Fitting an antibody to a glutaredoxin domain

This site on a glutaredoxin domain-containing protein from Heyndrickxia oleronia mixes nonpolar side chains with lysines and exposed loop backbone. A binder must cover the greasy parts without depriving the polar groups of partners as water is displaced.

Target sequence: MKITVYSSDTCPHCVSLKKWLKNNQIDYIEKNVKKAKFAEELQNKGIKVIPYMTIEDENTKEVDSFVGFNPKILAERLL

Starting antibody variable domains: VH: QVQLVQSGAEVKKPGSSVKVSCKASGYTFTDYVIHWVRQAPGQGLEWMGWIIPVDGTTQYNEKFKGRVTITADKSTSTAYMELSSLRSEDTAVYYCARDDFFLDYWGQGTTVTVSS VL: DIQMTQSPSSLSASVGDRVTITCKASQNVYSFLAWYQQKPGKAPKSLISSADNLFSGVPSRFSGSGSGTDFTLTISSLQPEDFATYFCQQYIFESPTFGQGTKVEIK

Co-folded model of the target and the binder:
Amino acid sequence: MKITVYSSDTCPHCVSLKKWLKNNQIDYIEKNVKKAKFAEELQNKGIKVIPYMTIEDENTKEVDSFVGFNPKILAERLL
Amino acid sequence: QVQLVQSGAEVKKPGSSVKVSCKASGYTFTDYVIHWVRQAPGQGLEWMGWIIPVDGTTQYNEKFKGRVTITADKSTSTAYMELSSLRSEDTAVYYCARDDFFLDYWGQGTTVTVSS
Amino acid sequence: DIQMTQSPSSLSASVGDRVTITCKASQNVYSFLAWYQQKPGKAPKSLISSADNLFSGVPSRFSGSGSGTDFTLTISSLQPEDFATYFCQQYIFESPTFGQGTKVEIK
């Protein structure tokens, strides 16, 4: 399972999501939008809200996506 | 219905401190971030900082150079902003606002006047 | 800090007019741009997020467009309740910053 998070350091929802993932010992790749290439990836995907999280099944290559931070939904999906 | 109700107007001397309260109702206080934003007379809006009430995490605008402290009391669903070492340029209306990706509900504002 | 510059600073219009307000960012803010409405003596009210996403309960005569550095708020047919000051805000980088506002007055 490959988890990617588009985030910033100044977004409180991003702070909360990253904290929740760490507290539940879930590894993730951060794509911080201070780097233009990651912000452009969001723009190209039509995503206009951060945090934006994807979960890729490495076997099927299916991708689930999540906008914002909802710990109840994330717990049901990841725990 | 979401409501943010702020404390009343204050008149302060330079060098003193002010603490403004923001009582939330109509939603689960710990589920949402609270921002503080001020507006000087005839001017635009200036962001001061935010707090995540569930754990007390804060971030501040560096412009205030450690003069601002934002706190939250979960038991009373109330956020606070304290600004110290007041100057005449701190005369403004101070707003709290709820964050749902951007500022969706605002308090009525608290006028703080700093004069000698 | 990212500077947000609005134009015009004020305008006069009649009920039924199409009104446009522009907001320019000093650097690329992508689509992380909000618009607020403020009436005299009142707190701001949320209109638009993500450059073009209308907040719940906001009339459909309001619309936003743009990305990068240039953004527009449009009121397609001005109503009496729309006379107010409008602010843009970026919320992607550093401290969130606001435009100086555009006052829309009745002609």

Numbering is sequential along each chain. All structures and binding effects here are inferred by computation, not observed. Each candidate adds swaps to the best design so far, called the reference, and is compared with it.

At the start, the heavy chain contacts the target's Asp9–Thr10 loop, the helix bearing Pro12, His13, Val15 and Lys19, and also Val49 and Gly68. The light chain meets target Val33, helical Ala39 and Gln43, and the Lys48–Ile50 loop.

1. Heavy-chain D99F/F101N is disfavored by the calculation. In CDR-H3, Phe99 lies against target Pro12 and His13 but lacks the aspartate's hydrogen bond to His13. Asn101 retains Val49 while giving up the old ring's contacts with His13 and Gly68. The histidine probably misses its polar partners, and the starting design remains the reference.

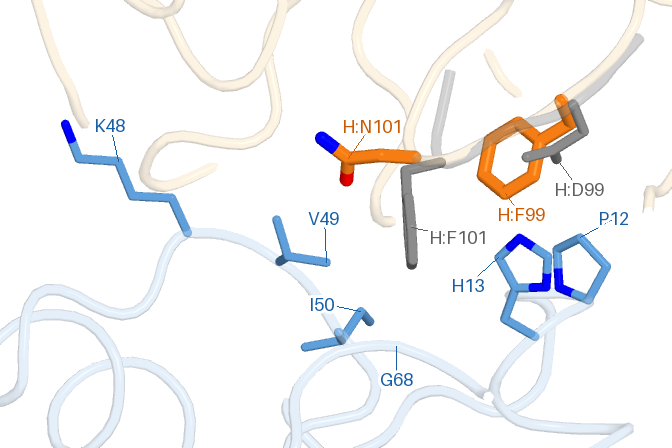
Heavy-chain D99F/F101N near target Pro12, His13, Val49 and Gly68, with old side chains gray, new ones orange and target residues blue. The close-ups each come from a single predicted structure, whose polar contacts are dashed; a bond that most other predictions lack is treated as absent in the text.

2. Light-chain F32L/E94N has a strongly negative predicted effect. Phe32 in CDR-L1 had covered target Lys48, Val49 and Ile50, while Glu94 in CDR-L3 only grazed Thr10. The candidate cannot be placed reliably, so the loss of the ring is only a suspected cause.

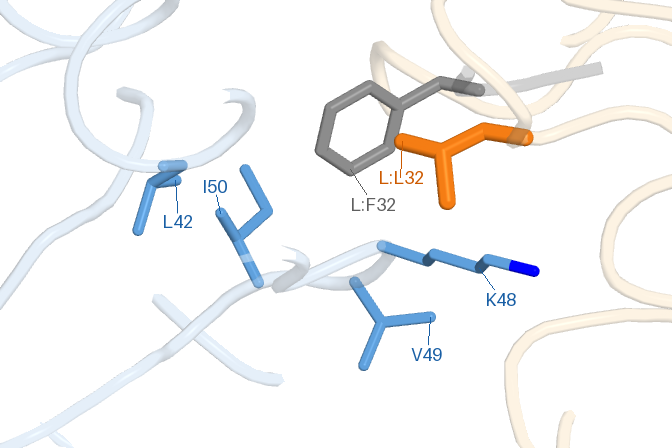
Light-chain F32L beside target Leu42, Lys48, Val49 and Ile50.

3. Heavy-chain F102Y with light-chain Y30M is favored and becomes the reference. Met30 keeps the tyrosine's contacts with target Ala39 and Gln43 and adds Val33 and Leu42, suggesting that a flexible nonpolar chain fits this patch better. Light-chain Asn28 gains a hydrogen bond to Gln43, and Ile92 one to the Ser8 backbone. Position 102 has no stable contact either way, though an indirect contribution is possible.

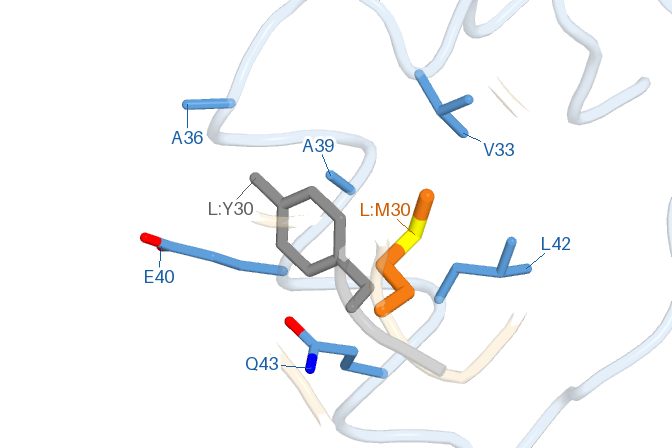
Light-chain Y30M among target Val33, Ala39, Leu42 and Gln43.

4. For heavy-chain D100N/F101Y, the predicted effect is positive, and both swaps carry forward. Tyr101 preserves the ring's packing on target His13, Val49 and Gly68 and adds a hydrogen bond to the Phe69 backbone. That bond is a plausible source of the gain, but Asn100, though making no lasting contact, also removes a charge.

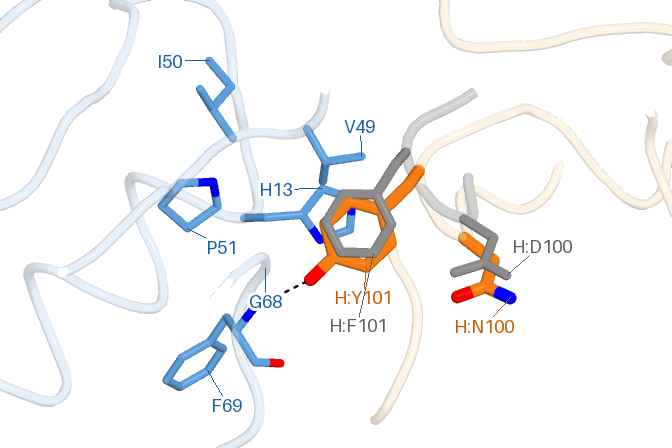
Heavy-chain D100N/F101Y with target His13, Val49, Gly68 and Phe69.

5. The calculation strongly disfavors heavy-chain D55V with light-chain E94Y. Val55 in CDR-H2 cannot form the aspartate's salt bridge to target Lys19, and heavy-chain Thr57 loses its hydrogen bond to that lysine too. Tyr94 reaches target Cys11, Pro12 and His13, yet this extra packing apparently fails to compensate, and may itself disturb the fit.

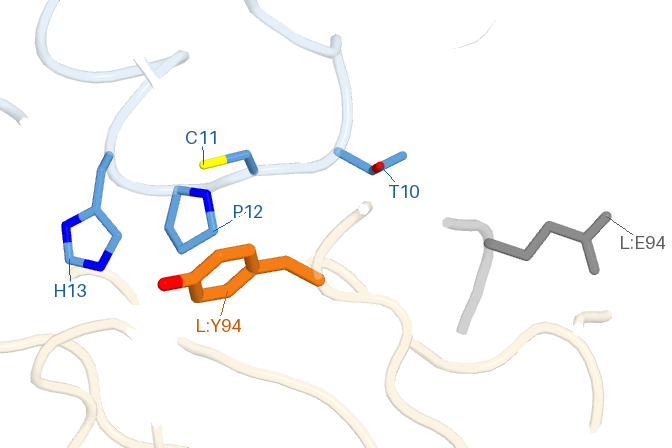
Light-chain E94Y near target Thr10, Cys11, Pro12 and His13, with the old binder laid onto the new pose.

6. Light-chain S50I/Y91F is disfavored. Ile50 in CDR-L2 still touches target Lys48 but lacks the serine's hydrogen bond to its backbone, and Phe91 loses the tyrosine's marginal contact with Thr10. Light-chain Phe32 also slips off Leu42, so the cost may lie in shifted packing.

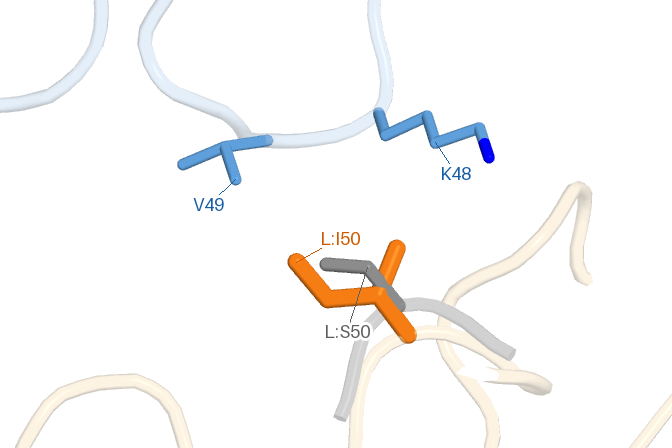
Light-chain S50I next to target Lys48 and Val49.

7. With light-chain S50A/F93R, the predicted effect is strongly negative. Ala50 likewise gives up the bond to the target's Lys48 backbone. Where Phe93 lay against target Val33 and Lys34, Arg93 meets only Lys34, bringing like charges together. Repulsion could contribute, as could light-chain Met30 leaving Val33.

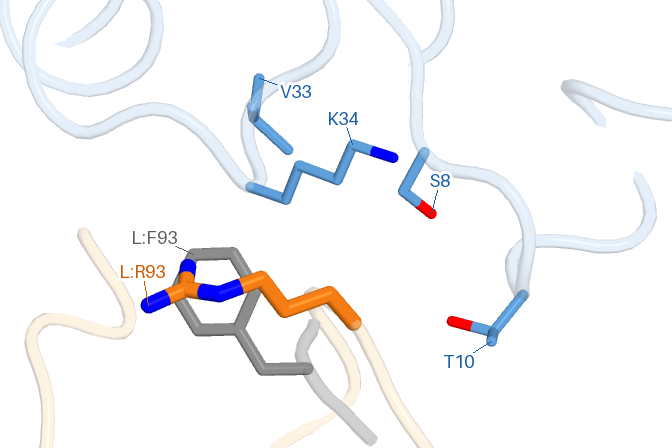
Light-chain F93R near target Val33 and Lys34.

8. Light-chain N28L/F32W is heavily disfavored. Leu28 abandons the hydrogen bond to target Gln43. Trp32 keeps the phenylalanine's partners, adds Val33 and bonds to the Lys48 backbone, but light-chain Met30 loses Val33 and Ile92 loses its bond to Ser8. The larger ring may gain its contacts at its neighbors' expense.

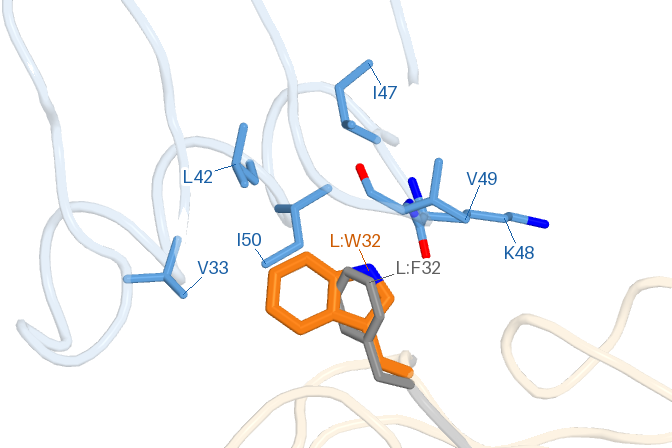
Light-chain F32W against target Val33, Leu42, Lys48, Val49 and Ile50.

9. The calculation favors light-chain E94K/S95P, which becomes the reference. Lys94 rests on target Thr10, which the glutamate only brushed. Pro95 makes no stable contact, but light-chain Pro96 and heavy-chain Gln59 now pack on Thr10. Proline may stiffen CDR-L3 in a useful shape, and the charge reversal may suit nearby target Asp9; these effects cannot be separated.

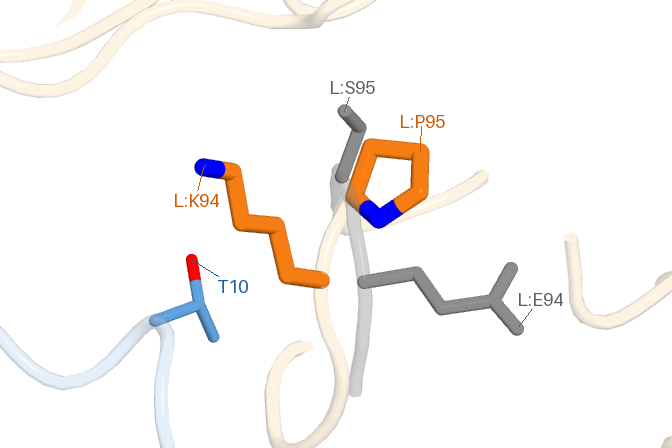
Light-chain E94K/S95P beside target Thr10.

10. Heavy-chain I52F with light-chain F32L gives a large negative predicted effect. Phe52 in CDR-H2 meets target Ser16 instead of the isoleucine's nonpolar partners, Pro12 and Val15. Leu32 retains Ile50 but loses Leu42, Lys48 and Val49. One side chain seems too bulky for its place and the other too small.

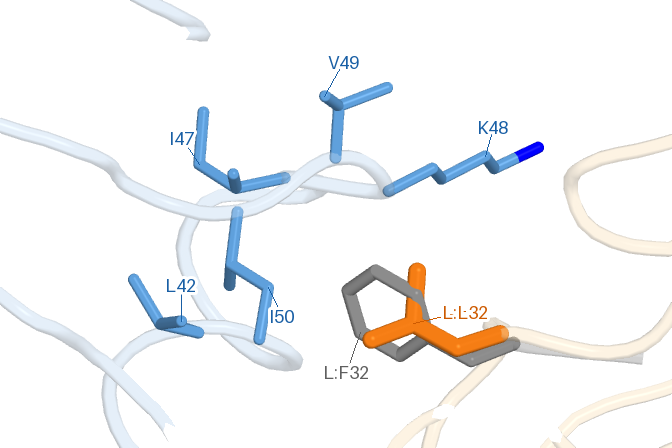
Light-chain F32L with target Leu42, Lys48, Val49 and Ile50.

11. Light-chain I92Y/F93I is disfavored by the calculation. Tyr92 packs on target Val33 and Lys34 and bonds to their backbone, but surrenders the isoleucine's contacts with Ser8 and Ile50. Ile93 leaves Val33 and Lys34 and only skims Thr10. Heavy-chain Trp50 and Gln59 lose their hydrogen bonds to Thr10, suggesting that the rearrangement costs more than it returns.

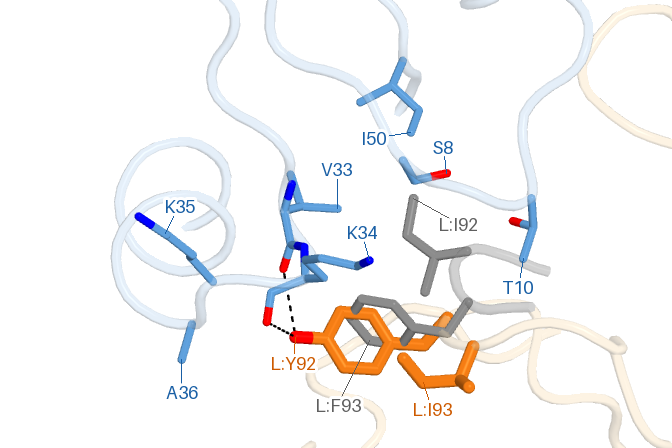
Light-chain I92Y/F93I near target Ser8, Thr10, Val33, Lys34 and Ile50.

12. The predicted effect of heavy-chain Y101L with light-chain M30G is strongly negative. Leu101 holds target His13 and Val49 but loses Gly68 and the bond to Phe69. Gly30, having no side chain, vacates the methionine's nonpolar patch, and light-chain Asn28 loses its bond to Gln43. Both swaps probably leave gaps.

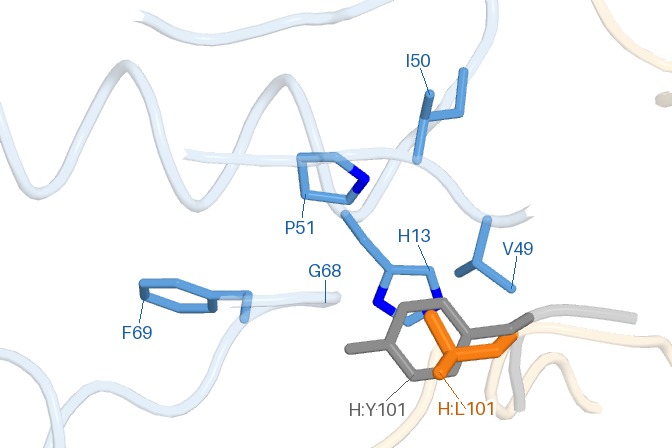
Heavy-chain Y101L near target His13, Val49, Gly68 and Phe69.

13. Light-chain N28H/S50E is about neutral in the calculation, so the reference stays. The hydrogen bonds to target Gln43 and the Lys48 backbone both disappear, while Glu50 packs on Lys48 and Val49. Either those bonds matter little, or the added packing and an acid near the lysine offset them. Their loss alone therefore may not explain candidates 6 to 8.

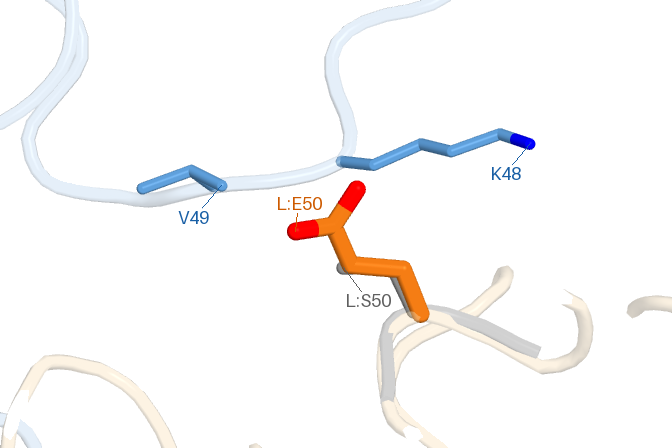
Light-chain S50E beside target Lys48 and Val49.

14. Light-chain Y91H/F93L leaves the prediction essentially unchanged and is not retained. His91 grazes target Thr10 as the tyrosine did, and Leu93 keeps Lys34 while releasing Val33. A ring at 93 thus appears dispensable, at least in this pairing.

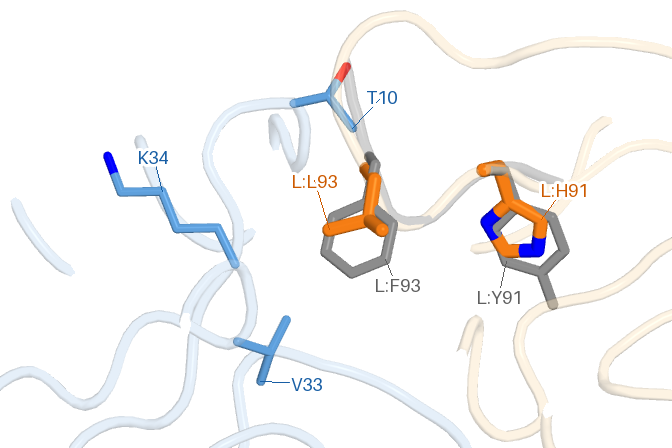
Light-chain Y91H/F93L with target Thr10, Val33 and Lys34.

15. Heavy-chain I52P with light-chain Y91D is strongly disfavored. Pro52 loses the packing on target Pro12 and Val15 and may distort its own loop. Asp91 remains marginal to Thr10, although replacing an aromatic ring with a charge could unsettle the antibody internally.

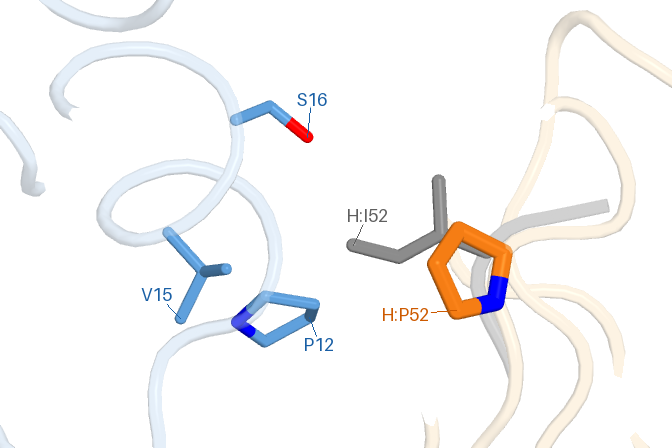
Heavy-chain I52P near target Pro12, Val15 and Ser16.

16. For heavy-chain D99V/Y101L, the calculation predicts a negative effect. Val99 loses the aspartate's hydrogen bond and packing with target His13, and Leu101 keeps only Val49. As in candidate 1, changing both positions strips His13 of its hydrogen bonds, a likely part of the cost.

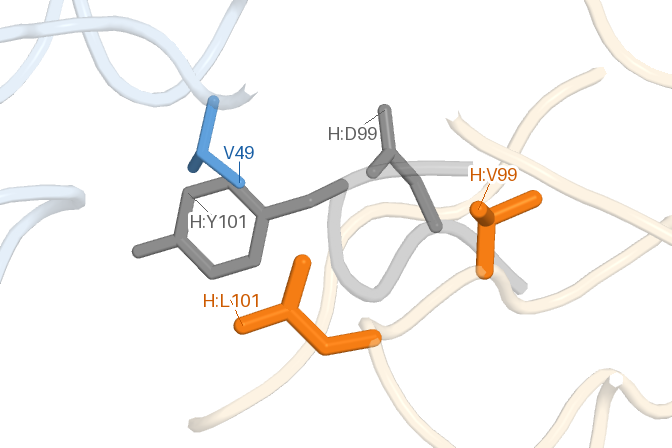
Heavy-chain D99V/Y101L near target Val49, with the old binder laid onto the new pose.

The best design overall is candidate 9, carrying heavy-chain D100N/F101Y/F102Y and light-chain Y30M/E94K/S95P. The calculation strongly favors it over the start and models its interface with confidence.

Final sequences: VH: QVQLVQSGAEVKKPGSSVKVSCKASGYTFTDYVIHWVRQAPGQGLEWMGWIIPVDGTTQYNEKFKGRVTITADKSTSTAYMELSSLRSEDTAVYYCARDNYYLDYWGQGTTVTVSS VL: DIQMTQSPSSLSASVGDRVTITCKASQNVMSFLAWYQQKPGKAPKSLISSADNLFSGVPSRFSGSGSGTDFTLTISSLQPEDFATYFCQQYIFKPPTFGQGTKVEIK

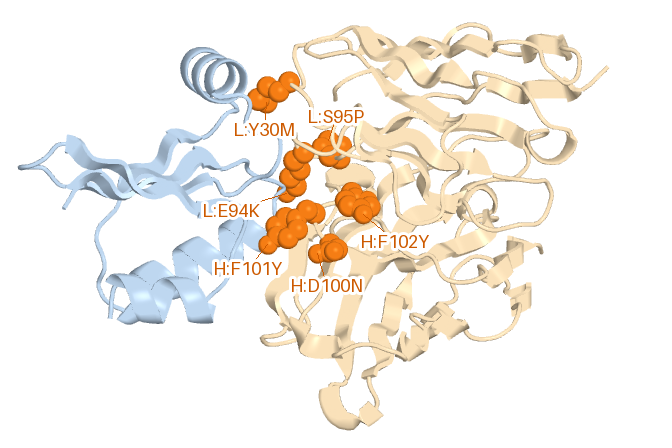
The whole final complex, with the target pale blue, the antibody pale orange and side chains that differ from the start as orange spheres.

For this target, the predictions favor well-fitted nonpolar side chains bordered by polar partners, though paired swaps leave individual contributions uncertain. On the heavy chain, that means isoleucine at 52 against target Pro12 and Val15, aspartate at 55 for Lys19, aspartate at 99 for His13, and tyrosine at 101 to cover Val49 and Gly68 while bonding to Phe69. Heavy-chain Trp50 and Gln59 supply hydrogen bonds to the target's Asp9–Thr10 loop.

On the light chain, they favor flexible methionine at 30 for the target's Val33–Leu42 patch, phenylalanine at 32 across the Lys48–Ile50 loop, isoleucine at 92 near Ser8, and Lys94 with Pro95 beside Thr10. Positions 28, 50, 91 and 93 tolerate some alternatives. The predictions argue against removing the polar partners of target His13 and Lys19, shrinking the side chains that cover nonpolar patches, placing arginine beside Lys34, or adding larger rings whose new contacts displace existing ones.